Engineer: An arginine on a loop stands out at this site on the DUF6916 family protein from Brevundimonas, alongside a helix and several strands.

The target sequence is: MKLLAIQDFAAARNQTFDLTMGADTSMPLTLVEVKSLSPTLAPGTMRAPFSLMFRSQSAVVLPQKIYGLRNAVMGALQVFLVPVARDREGIVYQAVFN

The starting antibody Fv is: VH: EVQLQQSGPELVQPGASVKISCKTSGYTFGSHTTHWVKQSHGKSLEWIGGIEAFNGIKSYKQSFKDKATLTVDKSSSTAYMELNSLTSEDSAVYYCATSDFLYWGQGTLVTVSA VL: DILLTQSPAILSVSPGERVSFSCRASQSIDVHLHWFQQRINGSPRLLIEYVTVRVSGIPSRFSGSGSGTDFTLTINSVESEDIADYYCQQTYSKPYTFGSGTKLEIK

The two are predicted to dock like this:
């Protein structure tokens, strides 16, 4: 399988990623933002970091942890999500890839 | 629909200050960075800086560090840029943009009269 | 600061022709290069992000290529609505910088 690149996520902007919640339950997230972060030149880093923002329309705030996400194009992903904002349209979670 | 609505044009005297607003609608409150960009008459675009609404963290191009002050009001989803000590070199159109530069305001013309 | 050099300054072509815009970075910026269109009296409009990814709603006649230091925007069949200035931008490292632009004219 190819490595995930910022370009893959940029192409998936506004697509749905289904977050797996135990049993047969999933929660749809929408990828609403993709941005580059300033590179860190530490030894052993594999790539320049980037940030993704996912929006949930649920009122329930998920705890920060690693979640399984599934997207029709990108397949299954394991993503660490952190809740960072809340408004009337739902909750926004950040994922950072480094 | 994401929209960035900027305040109207400003005609000001040298030495004065101006504060430009950028109100965001249809975009995630508190999670976005607002970027500010200068475009002098008929010239290219110059990044001034950005402010993250979530945490208030700011970054500036060095040449604008003493010229511009970026702030945000999360309750109104509005970002502000204040330009101080205006000179004719500050006459330009100023844009705000979202953190991914996907959405831009309509621009605010600042004219510093001689 | 990372300098982006765009060439040529002006492109003058007939409708239906293929046109390419060049952007060269003063150091490697990997794939953190983006292309904007600005029509007269308009705001910048993001066309292509991360070298190759066309923004939703941008016509398929626009494409991007390159990596590292040399980047190209291509319009495979120019239309009259494409009359504009075109800018490249890097977001590899702050301060973010833009190229000087290329003006597209239609004969």
């Amino acid at each position: 399988m190819k490595l995930l690149a910022i370009q893959d996520f940029a192409a998936a902007r506004n697509q749905t990623f289904d977050l797996t919640m135990g049993a047969d339950t999933s929660m749809p997230l929408t990828l609403v933002e993709v941005k580059s972060l300033s590179p860190t030149l530490a030894p052993g880093t594999m790539r320049a970091p980037f940030s993704l923002m996912f929006r949930s329309q649920s009122a329930v705030v998920l705890p920060q942890k690693i979640y399984g996400l599934r997207n029709a194009v990108m397949g299954a992903l394991q993503v660490f999500l952190v809740p960072v904002a809340r408004d009337r349209e739902g909750i926004v979670y950040q994922a950072v890839f480094n | 629909e994401v929209q960035l609505q900027q305040s109207g044009p400003e005609l000001v005297q040298p030495g004065a200050s101006v504060k430009i607003s950028c109100k965001t609608s249809g975009y995630t409150f508190g999670s976005h960075t607002t970027h500010w960009v200068k475009q002098s008459h008929g010239k290219s675009l110059e990044w001034i800086g950005g402010i993250e609404a979530f945490n208030g963290i700011k970054s500036y191009k060095q040449s604008f560090k003493d010229k511009a002050t970026l702030t945000v009001d999360k309750s109104s989803s509005t970002a502000y840029m204040e330009l101080n000590s205006l000179t004719s070199e500050d006459s330009a159109v100023y844009y705000c943009a979202t953190s991914d530069f996907l959405y831009w305001g309509q621009g605010t013309l600042v004219t510093v009269s001689a | 600061d990372i300098l982006l050099t765009q060439s040529p300054a002006i492109l003058s072509v007939s409708p239906g022709e293929r046109v390419s815009f060049s952007c060269r970075a003063s150091q490697s910026i990997d794939v953190h290069l983006h292309w904007f269109q600005q029509r007269i009296n308009g705001s910048p409009r993001l066309l292509i992000e991360y070298v190759t990814v066309r923004v939703s709603g941008i016509p398929s006649r626009f494409s991007g290529s390159g990596s590292g230091t040399d980047f190209t925007l291509t319009i495979n069949s120019v239309e009259s609505e494409d009359i504009a200035d075109y800018y490249c931008q890097q977001t590899y490292s702050k301060p973010y910088t833009f190229g000087s632009g290329t003006k597209l004219e239609i004969k």

Analyst: The structures and binding effects here are all computed, so however reasonable they look, none is a measurement. Numbering runs sequentially along each chain. That arginine, target Arg13, forms salt bridges with heavy-chain Asp100 and light-chain Glu49.

Engineer: What happens with heavy-chain Thr28Leu and Gly30Leu?

Analyst: Predicted affinity falls. Thr28 hydrogen-bonds to target Arg55 and rests against target Val92, while Gly30 grazes target Ala85. Leucine's side chain cannot make that hydrogen bond, which may matter, but the variant's pose is too uncertain to tell.

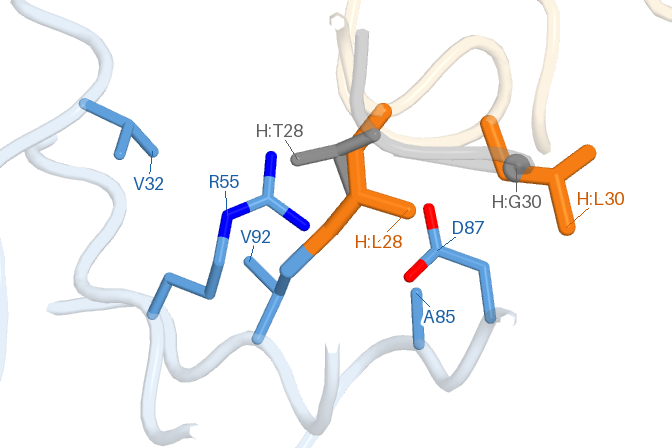
Heavy-chain Thr28Leu and Gly30Leu near target Arg55, Ala85 and Val92, with old side chains gray, new ones orange and target residues blue. The close-ups each come from a single predicted structure, whose polar contacts are dashed; only those that persist from model to model count as bonds in the text.

Engineer: And heavy-chain Leu102Gln?

Analyst: It is expected to be a weaker binder. Leucine packs against target Arg13, whereas glutamine hardly reaches it. Arginine has a hydrocarbon stem, which probably suits a nonpolar neighbor better than an amide.

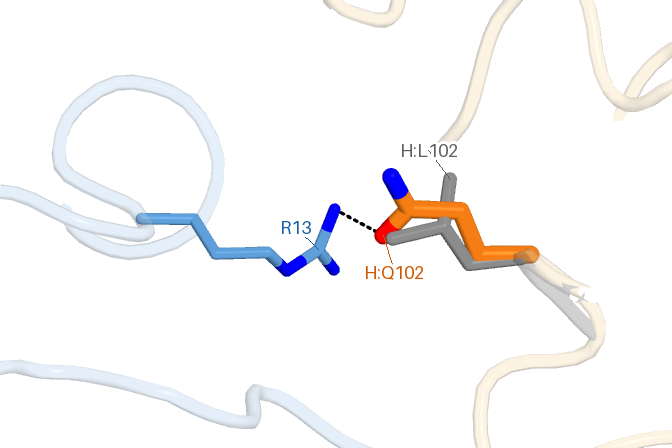
Heavy-chain Leu102Gln beside target Arg13.

Engineer: What about light-chain Val53Asp with Thr91Leu?

Analyst: The pair is predicted to destabilize the complex greatly. Val53 lies against target Gln7, Ala10 and Ala11 on the helix, and Thr91 hydrogen-bonds to target Ser36. No reliable pose emerges, but burying a charge against alanines or crowding the serine could each be costly.

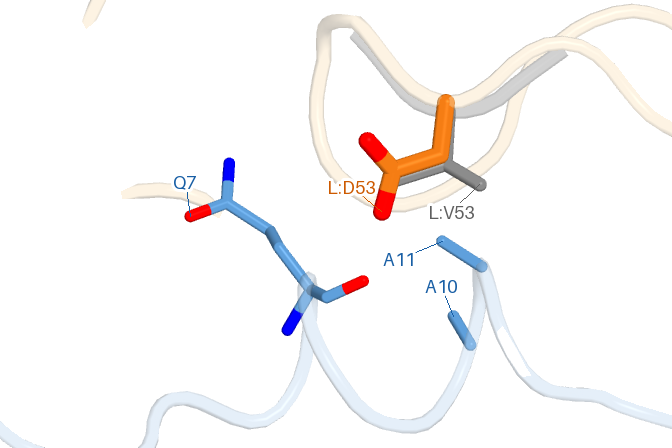
Light-chain Val53Asp, overlaid on the earlier pose, with target Gln7, Ala10 and Ala11.

Engineer: How do heavy-chain Ser99Tyr and light-chain Glu49Phe fare?

Analyst: Predicted affinity falls sharply. Ser99 hydrogen-bonds to target Glu33, and Glu49, a framework residue, touches target Ala10 besides pairing with Arg13. Phenylalanine cannot form that salt bridge, and both rings may be too bulky, though their placement is unresolved.

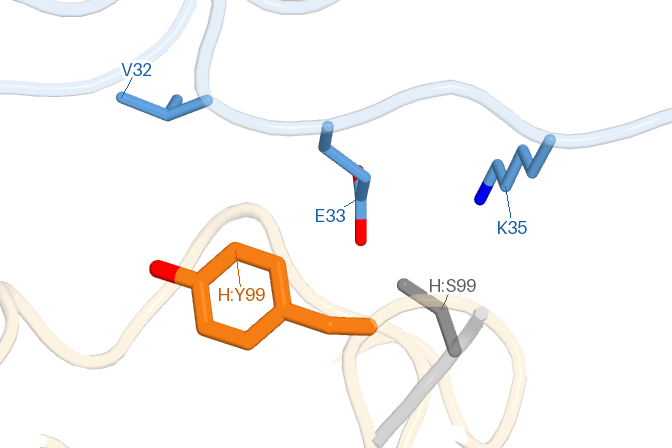
Heavy-chain Ser99Tyr, overlaid on the earlier pose, with target Val32, Glu33 and Lys35.

Engineer: Suppose we combine heavy-chain Tyr27Leu, Phe54Tyr and Asp100Val with light-chain Tyr50Ile?

Analyst: A much weaker binder is expected, so the start remains the best design so far. Light-chain Tyr50 covers target Ile6, Gln7 and Ala10 and hydrogen-bonds to the backbone of target Ser36. Isoleucine lacks both ring and hydroxyl, and heavy-chain Val100 lacks aspartate's charge. Without a dependable pose, the cause stays open.

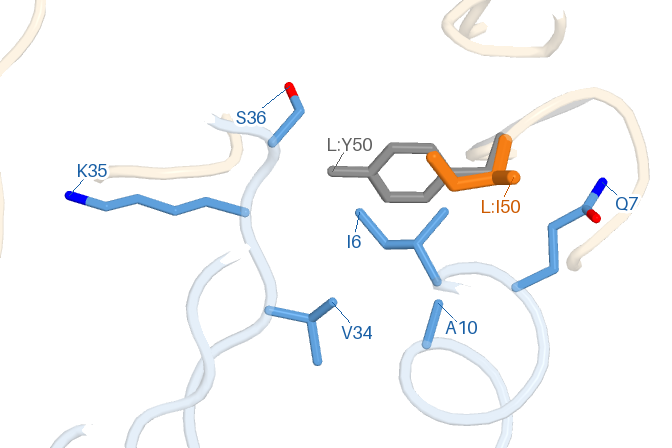
Light-chain Tyr50Ile, overlaid on the earlier pose, with target Ile6, Gln7, Ala10 and Ser36.

Engineer: What of heavy-chain Thr28Ser, Gly30Thr and Phe54Tyr, plus light-chain Lys94Asp?

Analyst: Predicted affinity holds about level, and the changes are dropped. Ser28 keeps the bond to target Arg55 but loses the packing against Val92. Tyr54 reaches target Met53 as well as Val84, Thr30 only brushes the surface, and Asp94 makes no lasting contact. Small gains and losses may cancel.

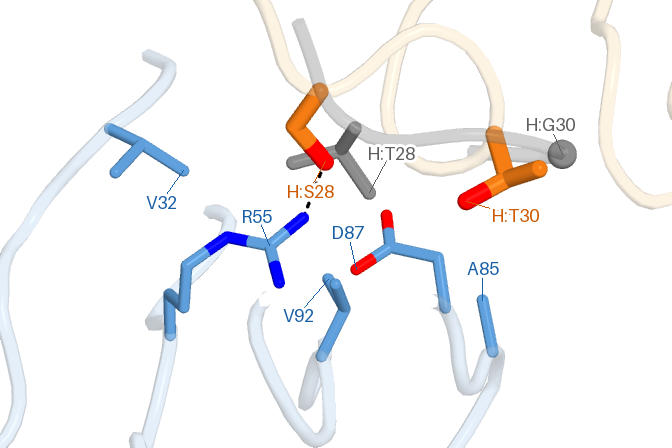
Heavy-chain Thr28Ser and Gly30Thr near target Arg55, Ala85, Asp87 and Val92.

Engineer: And heavy-chain Asp100Glu alone?

Analyst: It is expected to bind about as well, and is not kept. The longer side chain leaves target Arg13 to lie against Lys35, near the like charge of Glu33. Heavy-chain Glu52 gains a salt bridge with target Lys35, perhaps compensating.

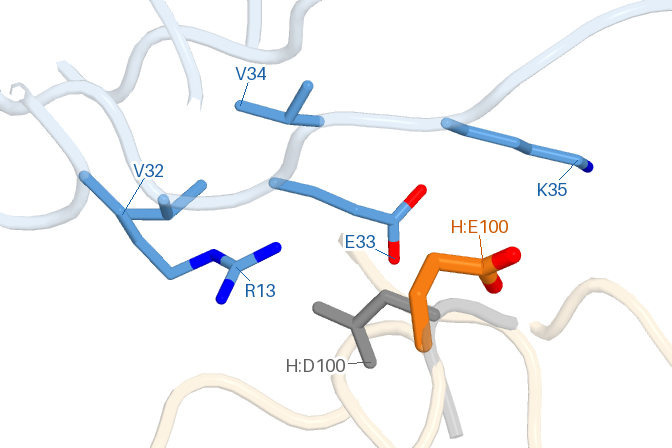
Heavy-chain Asp100Glu among target Arg13, Glu33 and Lys35.

Engineer: How about heavy-chain Tyr27Ile and Ser31Gly with light-chain Thr52Ile and Tyr92His?

Analyst: These are predicted to destabilize the complex severely. Beforehand, Ser31 sits against target Val92 and Tyr92 against target Pro39, while the other two make glancing contact. Glycine and histidine might weaken that packing, but the variant cannot be placed with confidence.

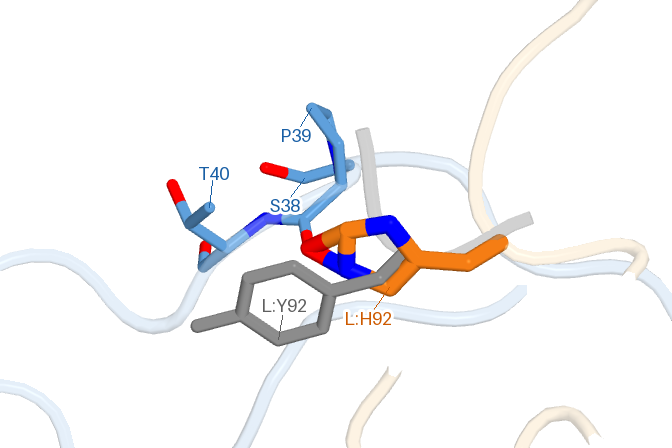
Light-chain Tyr92His near target Ser38, Pro39 and Thr40.

Engineer: What comes of heavy-chain Phe29Tyr and Ala53Leu with light-chain Arg54Lys and Thr91Val?

Analyst: Predicted affinity is essentially unchanged, so the start stays. Tyr29 gains packing against target Val32, but heavy-chain Phe54 loses its packing against target Val84. Light-chain Val91 bonds to target Ser36 using backbone atoms, suggesting threonine's hydroxyl is dispensable. The other two positions have no steady contact before or after.

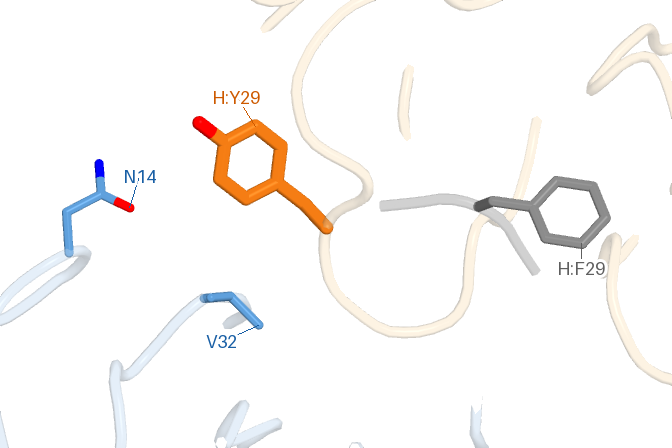
Heavy-chain Phe29Tyr near target Asn14 and Val32, with the old binder overlaid on the new pose.

Engineer: And heavy-chain Ser31Ala with Phe54Tyr?

Analyst: Predicted affinity rises, making this the best design so far. Ala31 still meets target Val92, and Tyr54 still meets target Val84. Heavy-chain His32 now hydrogen-bonds to target Glu33 and packs against it and Met53. Alanine may suit this nonpolar patch better than serine, but neither change is tested alone.

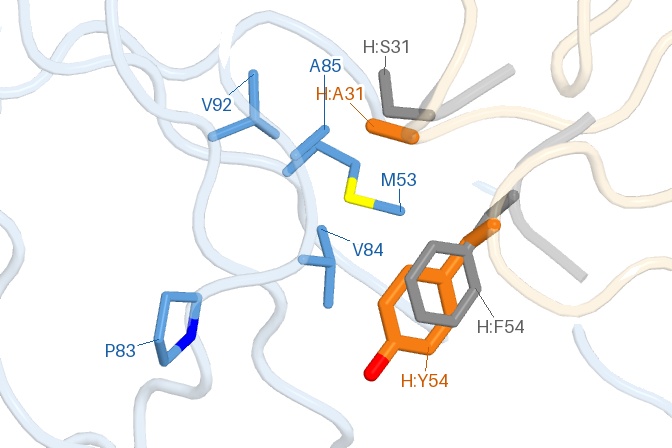
Heavy-chain Ser31Ala and Phe54Tyr with target Met53, Val84 and Val92.

Engineer: From that design, what do heavy-chain Ala31Val and light-chain Lys94Tyr do?

Analyst: They are predicted to leave stability much the same, and neither is retained. Val31 contacts target Val92 as alanine does, and Tyr94, like lysine, only skims target Ser38. The extra bulk appears to find nothing new to grip.

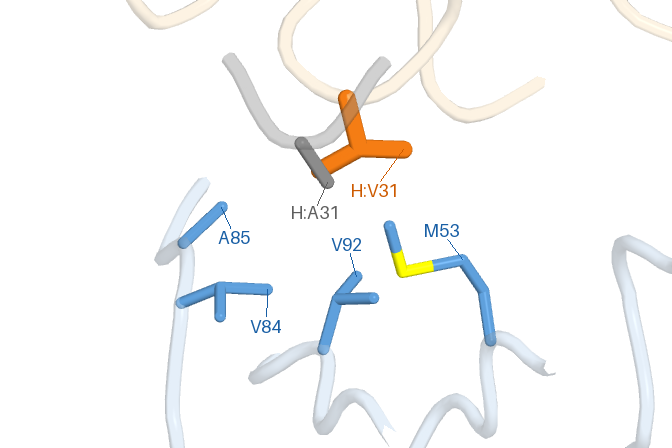
Heavy-chain Ala31Val near target Met53, Val84, Ala85 and Val92.

Engineer: What about heavy-chain Tyr27Asn with light-chain Tyr92Arg?

Analyst: Expected affinity hardly moves, so these are set aside too. The pose shifts, and position 27 trades a hydrogen bond to target Glu33 for a backbone bond to Arg55 and contact with Glu89. Arg92 loses tyrosine's packing against target Pro39 and Ala48, possibly offset by a salt bridge between heavy-chain Glu52 and target Lys35.

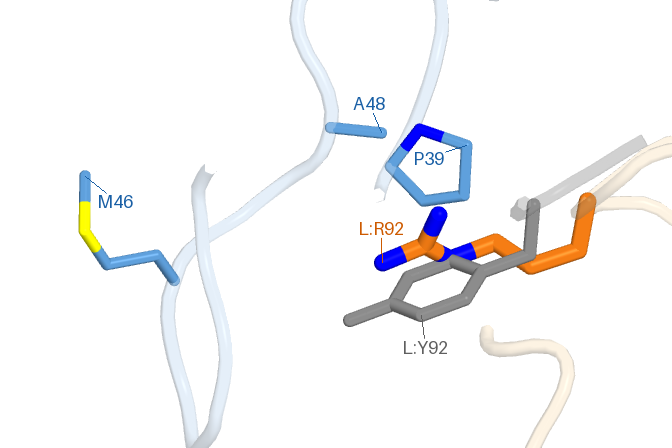
Light-chain Tyr92Arg beside target Pro39, Met46 and Ala48.

Engineer: How does heavy-chain Gly30Ile fare?

Analyst: It is expected to be a stronger binder and becomes the best design so far. Glycine scarcely reaches target Val84 and Ala85, whereas isoleucine packs against Ala85, Asp87 and Val92, and neighboring contacts rearrange. It probably fills a gap. Bulk is no guarantee, though: leucine and threonine here, accompanied by other changes, bring no gain.

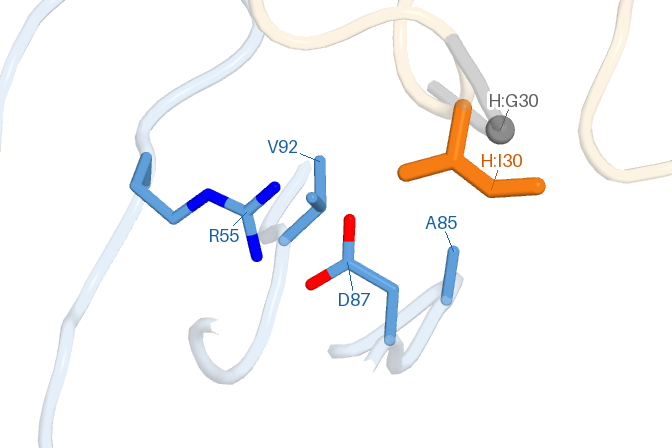
Heavy-chain Gly30Ile near target Ala85, Asp87 and Val92, with the old binder overlaid on the new pose.

Engineer: Suppose we add heavy-chain Thr28Ser and Asp100Pro with light-chain His32Ser and Thr91Val?

Analyst: Together they are predicted to stabilize the complex, and all carry forward. Position 28 exchanges packing against target Val32 for a hydrogen bond to Arg55. Light-chain Ser32 gives up histidine's packing but hydrogen-bonds to target Ser36, perhaps standing in for position 91, which now only grazes it. Pro100 forfeits the salt bridge to target Arg13, while heavy-chain Leu102 regains packing there and light-chain Asp30 meets target Arg47. No single change can take the credit.

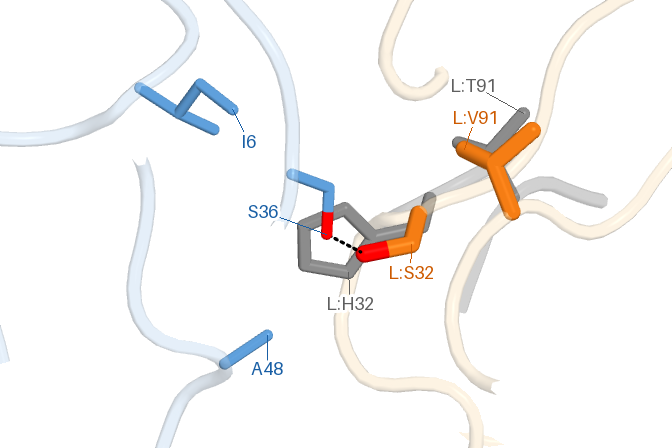
Light-chain His32Ser and Thr91Val with target Ile6, Ser36 and Ala48.

Engineer: And heavy-chain Tyr54Pro with Pro100Leu?

Analyst: Predicted affinity falls steeply, and both are discarded. Tyr54 spreads over target Met53, Val84 and Ala85, while Pro100 lightly touches target Arg13 and Val34. Losing the aromatic ring could uncover that patch, and adding or removing proline could reshape either loop, but there is no trustworthy pose to check.

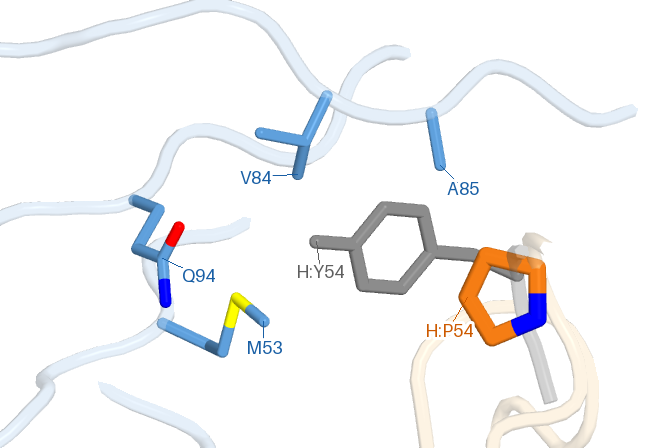
Heavy-chain Tyr54Pro, overlaid on the earlier pose, with target Met53, Val84, Ala85 and Gln94.

Engineer: Which design is best overall?

Analyst: The one carrying heavy-chain Thr28Ser, Gly30Ile, Ser31Ala, Phe54Tyr and Asp100Pro with light-chain His32Ser and Thr91Val. It is expected to be a much stronger binder than the start, and its interface is modelled with confidence.

Its sequence is: VH: EVQLQQSGPELVQPGASVKISCKTSGYSFIAHTTHWVKQSHGKSLEWIGGIEAYNGIKSYKQSFKDKATLTVDKSSSTAYMELNSLTSEDSAVYYCATSPFLYWGQGTLVTVSA VL: DILLTQSPAILSVSPGERVSFSCRASQSIDVSLHWFQQRINGSPRLLIEYVTVRVSGIPSRFSGSGSGTDFTLTINSVESEDIADYYCQQVYSKPYTFGSGTKLEIK

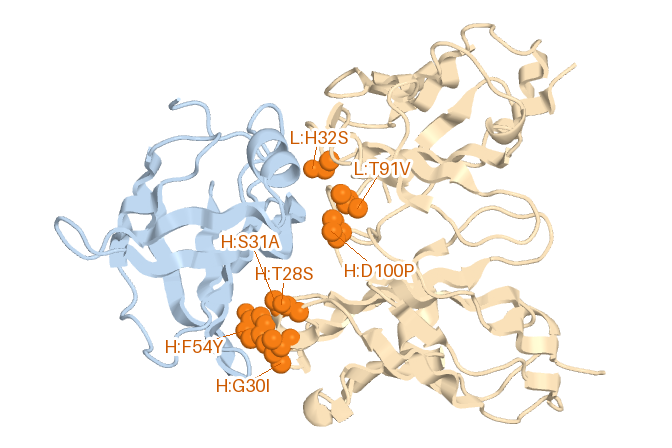
The whole final complex, with the target pale blue, the binder pale orange and side chains that differ from the start as orange spheres.

Engineer: So what does this target want from a binder?

Analyst: The predictions favor nonpolar cover over target Met53, Val84, Ala85 and Val92, supplied by heavy-chain Ile30, Ala31 and the ring of Tyr54. The charged strand residues take small hydroxyl partners: heavy-chain Ser28, Thr33 and Ser99 bond to target Arg55, Lys35 and Glu33 respectively, with heavy-chain His32 resting on target Val32 and Glu33.

At target Arg13, they favor an acid at light-chain 49 and a nonpolar side chain at heavy-chain 102, while the acid at heavy-chain 100 is dispensable. Light-chain Tyr50 and Val53 cover the target helix, light-chain Ser32 bonds to target Ser36, and light-chain Tyr92 lies against target Pro39.

They disfavor glutamine at heavy-chain 102. Less certainly, because these changes come in groups, they disfavor a charge at light-chain 53, large rings at heavy-chain 99 or light-chain 49, and losing the aromatic ring at light-chain 50 or heavy-chain 54.